Researcher: How can a helical minibinder grip a surface that mixes small nonpolar patches with lysines, arginine and glutamines? Such a site calls for both greasy packing and well-placed polar partners.

The target is a putative bacterial transcriptional regulator: MNNNCIRVLADPVQIKECKKTLNKLEEQLNLATQIFNLSGNAARLKILFLLHKEGEMCPCDLSDILDISVGGISQHLRKLKDGKLVKYKKVGQTVFYSIVEDNIQAIRPVLDSLLNNNNKKESIS

The starting binder is: SSLEELEAMYNRMEPQADELLEYVMAEYEELAAAGLGDDDDANAPLDQAFMIAMFMFSALKVMEKEIARRRASQ

Predicted complex (target, then binder):
């Protein structure tokens, strides 16, 4: 679209500095976008919440709790792992997943809020 | 004989399950490095292999418990 917007009060210094700021922050903004896209799925947010609450969980338990097939859980965990939000370890014959704490900071307030609401509900009942 | 057969099956399956998981995780890393980590079609065979590895570990846990039970009754 040819821009027919009249910008009598446009501030070219402000526009230049905003462009500079966005360029400087490009990698950080892309990382935040990736985190929000990954966590913006209901199943993946529930997985992240459970890992936040319990520390670590195996795919079979996640499958049972969420009523999602092991194959579906595998898909969600792969996407979270590729996004570096979760990691795994093997202990004997059990694979455990956990949050990569340094990489989850953008959504930690949401996870903490959900956990605090659960704790308040258990206190009342 | 059935305890010895169960133990032999466990010992044979355990390294196979470990090798499958290691293979799957290494291949996931290669696809992610190639920019294909979000490509469901490219990852589908690995997702299936991961599921198979999880079923094998579940079976190994059942075998381990049964081996222990039979040893305790001998």
């Amino acid at each position: 679209m040819n821009n027919n917007c009249i910008r009598v009060l446009a501030d070219p210094v402000q526009i230049k500095e905003c462009k500079k700021t966005l360029n400087k922050l490009e990698e950080q903004l892309n990382l935040a976008t990736q985190i929000f896209n990954l966590s913006g799925n209901a199943a993946r947010l529930k997985i992240l919440f459970l890992l936040h609450k319990e520390g670590e969980m195996c795919p079979c338990d996640l499958s049972d709790i969420l009523d999602i097939s092991v194959g579906g859980i595998s898909q969600h965990l792969r996407k979270l792992k590729d996004g570096k939000l979760v990691k795994y370890k093997k202990v004997g014959q059990t694979v455990f997943y956990s949050i990569v704490e340094d990489n989850i900071q953008a959504i930690r307030p949401v996870l903490d809020s959900l956990l605090n609401n659960n704790n308040k509900k258990e206190s009342i009942s | 004989s059935s305890l010895e057969e169960l133990e032999a099956m466990y010992n044979r399956m355990e390294p196979q399950a470990d090798e499958l998981l290691e293979y799957v995780m290494a291949e996931y890393e290669e696809l992610a490095a190639a920019g294909l980590g979000d490509d469901d079609d490219a990852n589908a065979p690995l997702d299936q292999a991961f599921m198979i590895a999880m079923f094998m570990f579940s079976a190994l846990k059942v075998m381990e418990k049964e081996i222990a039970r039979r040893r305790a009754s001998q």

Modeller: Two binder helices and their connecting loop meet the target's helices and strands. All structures and binding effects here are computed estimates that experiments would have to confirm. Each variant is compared with the reference, the best design so far.

Researcher: What do Y28→Q and A32→S do in the binder's first helix?

Modeller: Predicted binding is greatly improved. Q28 keeps the tyrosine's packing against target R78 and adds a hydrogen bond to target K81. S32 donates a hydrogen bond to target D82, which alanine only grazed, and binder D38 gains a salt bridge to target K79. Polar groups seem to suit this charged patch, though neither substitution can be credited alone. Both carry forward.

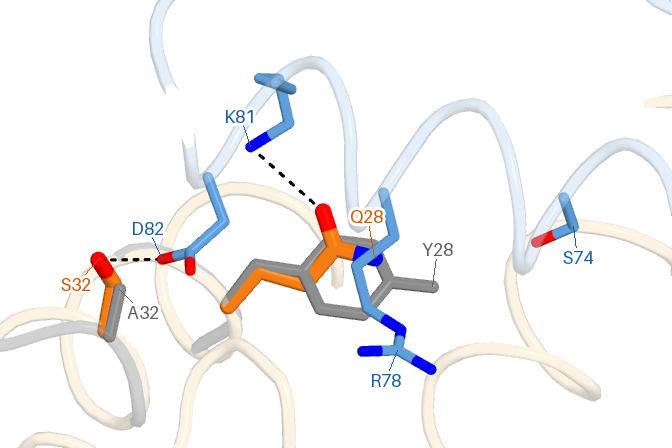
Y28→Q and A32→S near target R78, K81 and D82, with old side chains gray, new ones orange and target residues blue. These views use one predicted model apiece and draw its polar contacts as dashes; the text counts only contacts that most of the models share.

Researcher: And E14→K in the first helix with F50→W in the second?

Modeller: Predicted affinity decreases sharply, and no reliable pose emerges. In the reference, E14 hydrogen-bonds to target Q93, while F50 rests on target P59, S74 and Y97. Charge reversal or an oversized ring could be responsible. The reference stands.

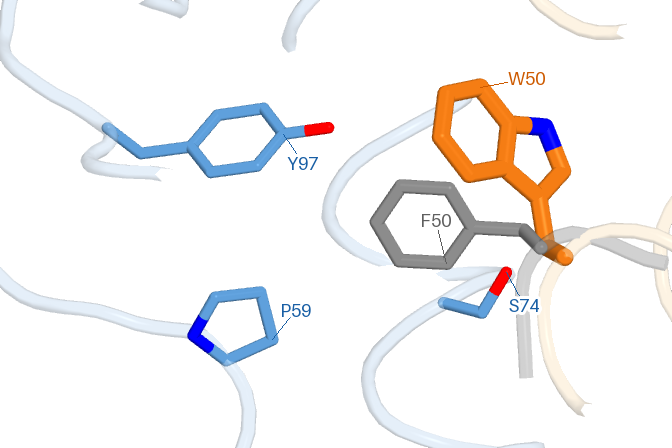
F50→W laid onto the reference pose, by target P59, S74 and Y97.

Researcher: What about M25→G in the first helix and D40→N in the second?

Modeller: The pair is expected to hurt badly, so it is dropped. Glycine, a poor helix former, gives up most of methionine's packing on target Y88. Neutral N40 hydrogen-bonds to target R78 but loses aspartate's salt bridges to R78 and K79. Either loss could matter.

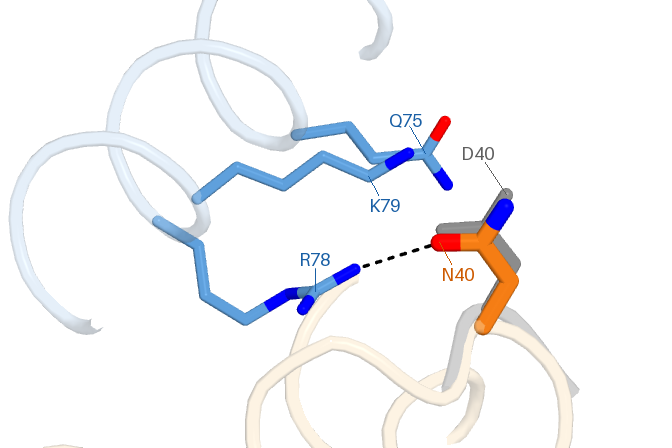
D40→N beside target Q75, R78 and K79.

Researcher: In the loop, how do G37→L and D38→P fare?

Modeller: This variant is far less likely to bind, by the model, and its placement is uncertain. The reference has G37's backbone hydrogen-bonded to target R78 and D38 paired with target K79. Leucine and proline both restrict the backbone, perhaps preventing the loop shape needed here. Neither is kept.

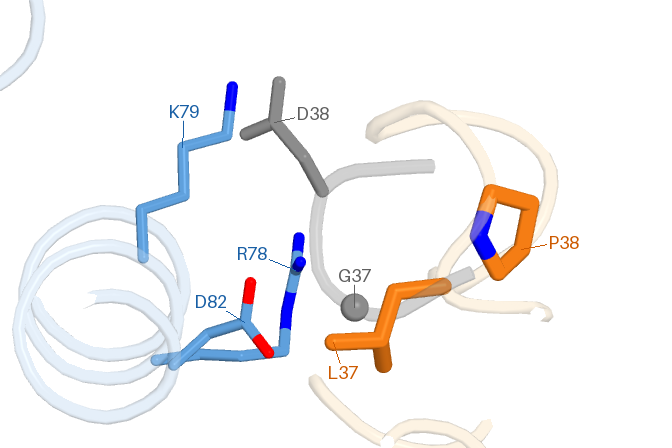
G37→L and D38→P superposed on the reference pose, near target R78, K79 and D82.

Researcher: Suppose we take D38→G, plus L60→I in the second helix?

Modeller: Predicted binding is essentially unchanged. Glycine forfeits the salt bridge to target K79, suggesting that it is dispensable, and isoleucine lies against target Q93 as leucine does. The reference stays.

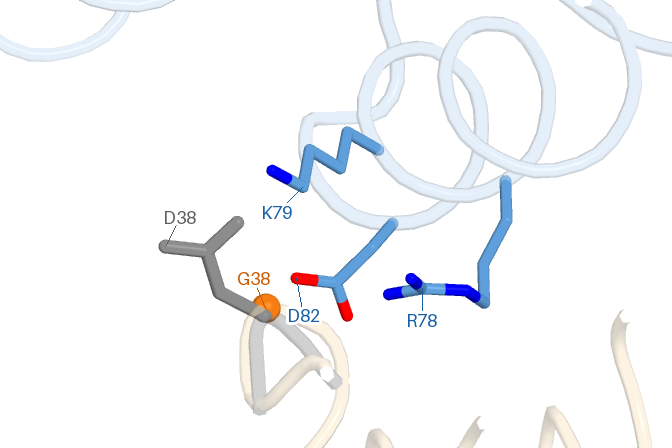
D38→G near target R78, K79 and D82.

Researcher: What does N43→F do alone, in the second helix?

Modeller: Predicted affinity increases. Both residues contact target R78, but an aromatic ring offers arginine a broader face and possibly a cation–π interaction. Binder D47 trades its salt bridge with R78 for packing on target G71 and S74 and a hydrogen bond to S74. The gain comes despite losing the Q28–K81 and D38–K79 links between binder and target. F43 joins the reference.

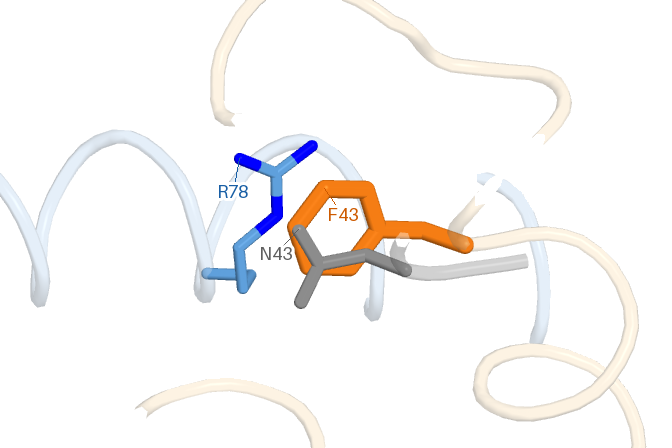
N43→F against target R78.

Researcher: How about Y10→F with Q28→R, both in the first helix?

Modeller: The predicted effect is strongly negative, and both are discarded. Without its hydroxyl, F10 loses the hydrogen bond to target Q93. R28 still lies against target R78, but brings positive charge to an already positive patch, which may be unfavorable.

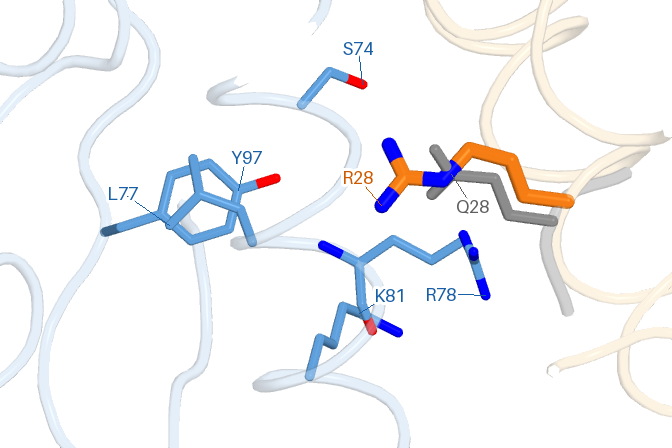
Q28→R among target S74, L77, R78, K81 and Y97.

Researcher: And L21→F in the first helix with D47→N in the second?

Modeller: Together they are expected to help. Leucine hardly reaches target K90 and V95, whereas F21 packs against both and against Y88, apparently filling space over the strands. N47 keeps the hydrogen bond to target S74 and adds one to Q75, plausibly because an amide can both donate and accept. Binder D40 also gains a backbone hydrogen bond to Q75. Their separate shares are unknown, and both enter the reference.

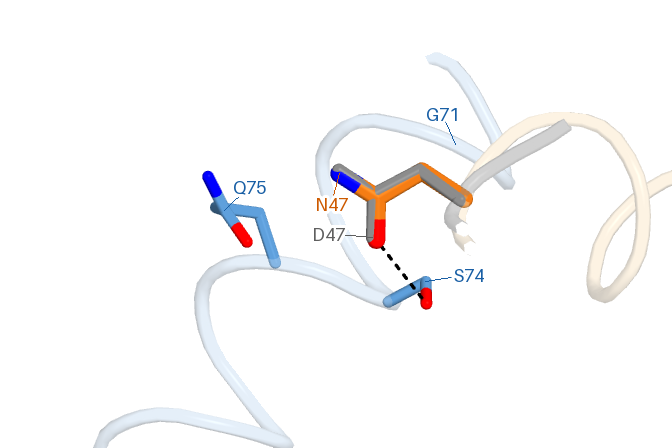
D47→N beside target G71, S74 and Q75.

Researcher: What follows from D18→L in the first helix and K61→V in the second?

Modeller: Predicted binding is greatly reduced, with no dependable pose. In the reference, D18 forms a salt bridge with target K90, and K61 lies along target Q93 and hydrogen-bonds to T94. Hydrocarbon side chains can supply neither polar bond, a likely explanation. Neither goes forward.

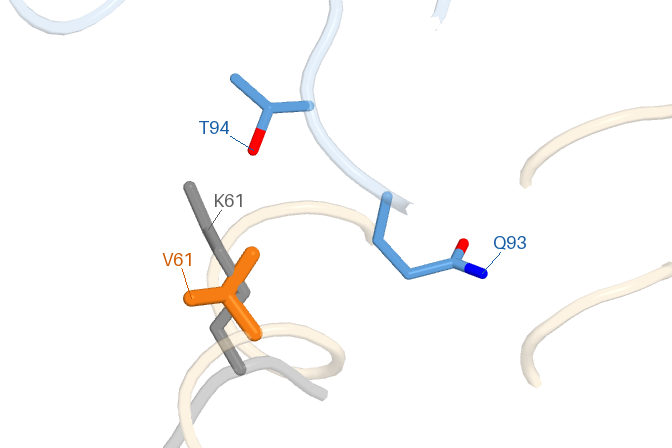
K61→V near target Q93 and T94.

Researcher: What about two arginines, E14→R and L60→R?

Modeller: Predicted affinity falls steeply, so the reference holds. R14 loses glutamate's hydrogen bond to target Q93 and finds no steady partner. R60 still contacts Q93, and binder E64 gains a hydrogen bond there, but binder M54 leaves target V95. Added positive charge may suit this lysine-bearing region poorly.

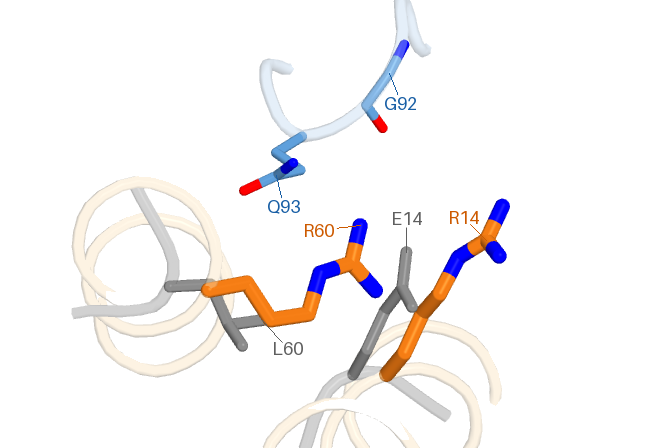
E14→R and L60→R around target G92 and Q93.

Researcher: And F57→P, within the second helix?

Modeller: It is expected to hurt severely and is set aside. Phenylalanine spans target K90, Q93 and V95, while proline reaches only Q93. Binder L60 and K61 also lose contacts, suggesting that proline distorts the helix besides removing the ring.

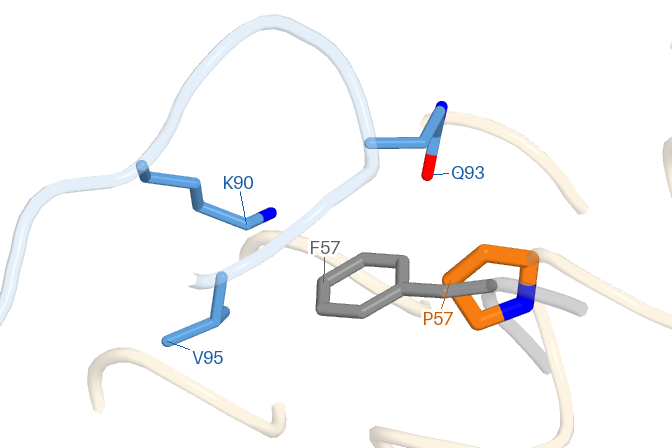
F57→P facing target K90, Q93 and V95.

Researcher: What does L60→V do?

Modeller: The predicted effect is neutral, and leucine stays. Valine still meets target Q93, so this position seems to tolerate different aliphatic shapes. Binder E14's hydrogen bond to Q93 disappears without evident cost, so its loss alone probably does not explain the earlier results at position 14.

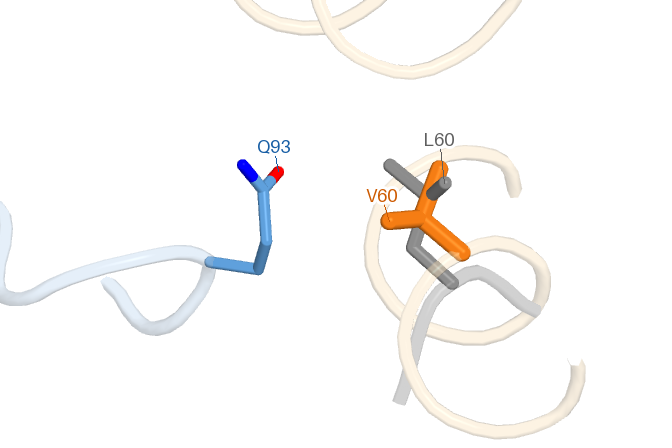
L60→V beside target Q93.

Researcher: How does F21→I with F57→E compare?

Modeller: By the model, it is less likely to bind. I21 retains target K90 and V95 but misses Y88. E57 contacts target Q93 and T94 and hydrogen-bonds to V95's backbone, yet loses the ring's packing on K90 and V95. The polar gain apparently cannot replace the aromatic coverage, and both phenylalanines remain.

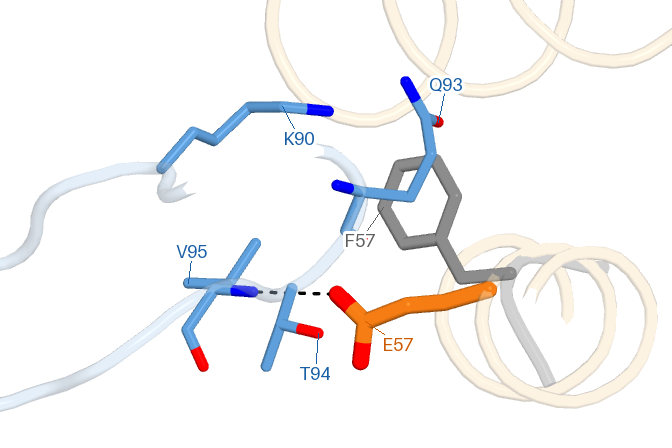
F57→E among target K90, Q93, T94 and V95.

Researcher: What about M25→F?

Modeller: Predicted binding is reduced, so methionine stays. Both side chains touch target K81 and Y88, and binder M51 even gains target G71. The contacts do not explain the decline, though a flexible chain may fit better than a rigid ring.

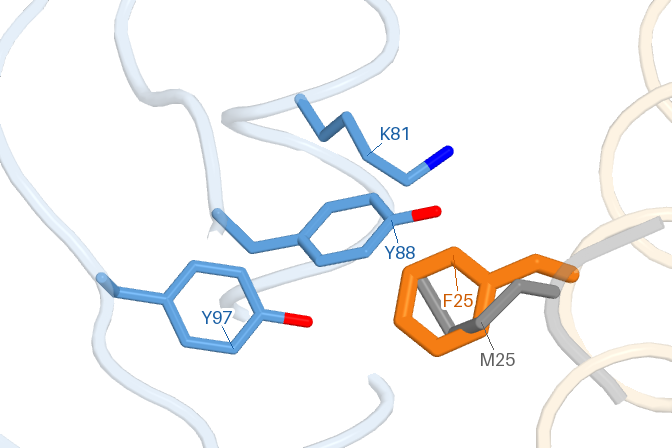
M25→F by target K81, Y88 and Y97.

Researcher: And Q28→R combined with D40→N?

Modeller: The predicted effect is heavily negative, and the reference is retained. R28 stays against target R78 and adds a hydrogen bond to S74. N40, however, loses all of aspartate's steady contacts with target Q75, R78 and K79. The loop's contacts shift, with binder D38 engaging R78 as G37 lets go. Both substitutions make the binder more positive beside basic residues, consistent with their earlier appearances, but neither is ever isolated.

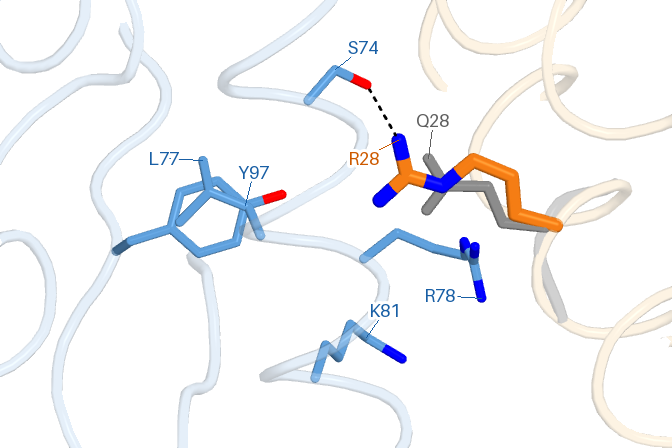
Q28→R near target S74, L77, R78, K81 and Y97.

Researcher: What happens with F43→M and F57→Y?

Modeller: Predicted affinity decreases markedly, and neither is adopted. M43 still contacts target R78, but without an aromatic face, and neighboring binder D40 loses its salt bridge there. Y57 keeps target K90 and Q93 but loses V95, perhaps because the hydroxyl displaces the ring.

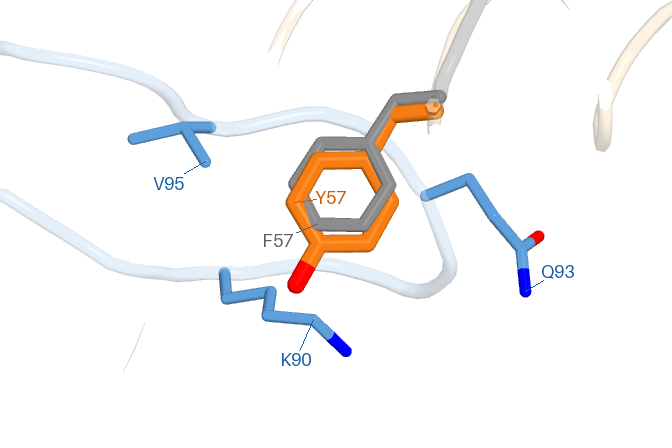
F57→Y beside target K90, Q93 and V95.

Researcher: Which design comes out best overall?

Modeller: The one carrying L21→F, Y28→Q, A32→S, N43→F and D47→N. Its predicted binding is greatly improved over the start, and its modelled interface is confident.

Its sequence is: SSLEELEAMYNRMEPQADELFEYVMAEQEELSAAGLGDDDDAFAPLNQAFMIAMFMFSALKVMEKEIARRRASQ

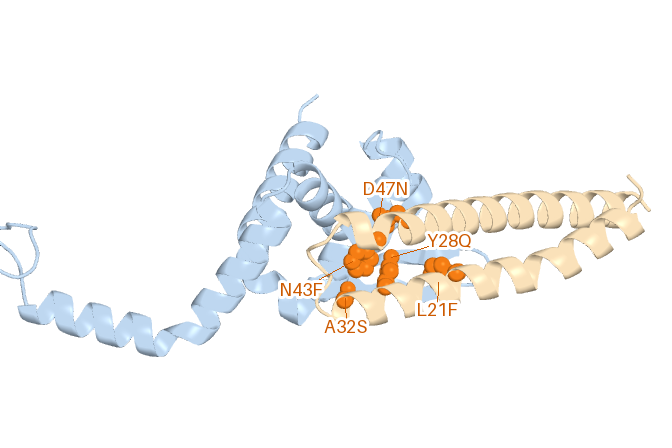
The final complex, with the target pale blue, the binder pale orange and side chains that differ from the start as orange spheres.

Researcher: So what does this target want from a binder?

Modeller: The predictions favor phenylalanine at binder positions 21 and 57 over the target's strands, and at 43 against target R78. Binder M25 covers target Y88, while F50, M51 and M54 pack on the patch around target P59 and V70. Around these, they favor acidic D18, E29 and D40 facing target K90, K81, R78 and K79, and neutral polar Q28, S32 and N47 along the target's helix. They also support keeping G37 in the loop and K61 by target T94. Binder position 60 accepts several aliphatic residues, and 38 accepts glycine.

They disfavor added positive charge near the basic residues, proline at 57, a ring at 25, a stiffened loop and hydrocarbons in place of charged contacts, although much of that evidence comes from paired substitutions.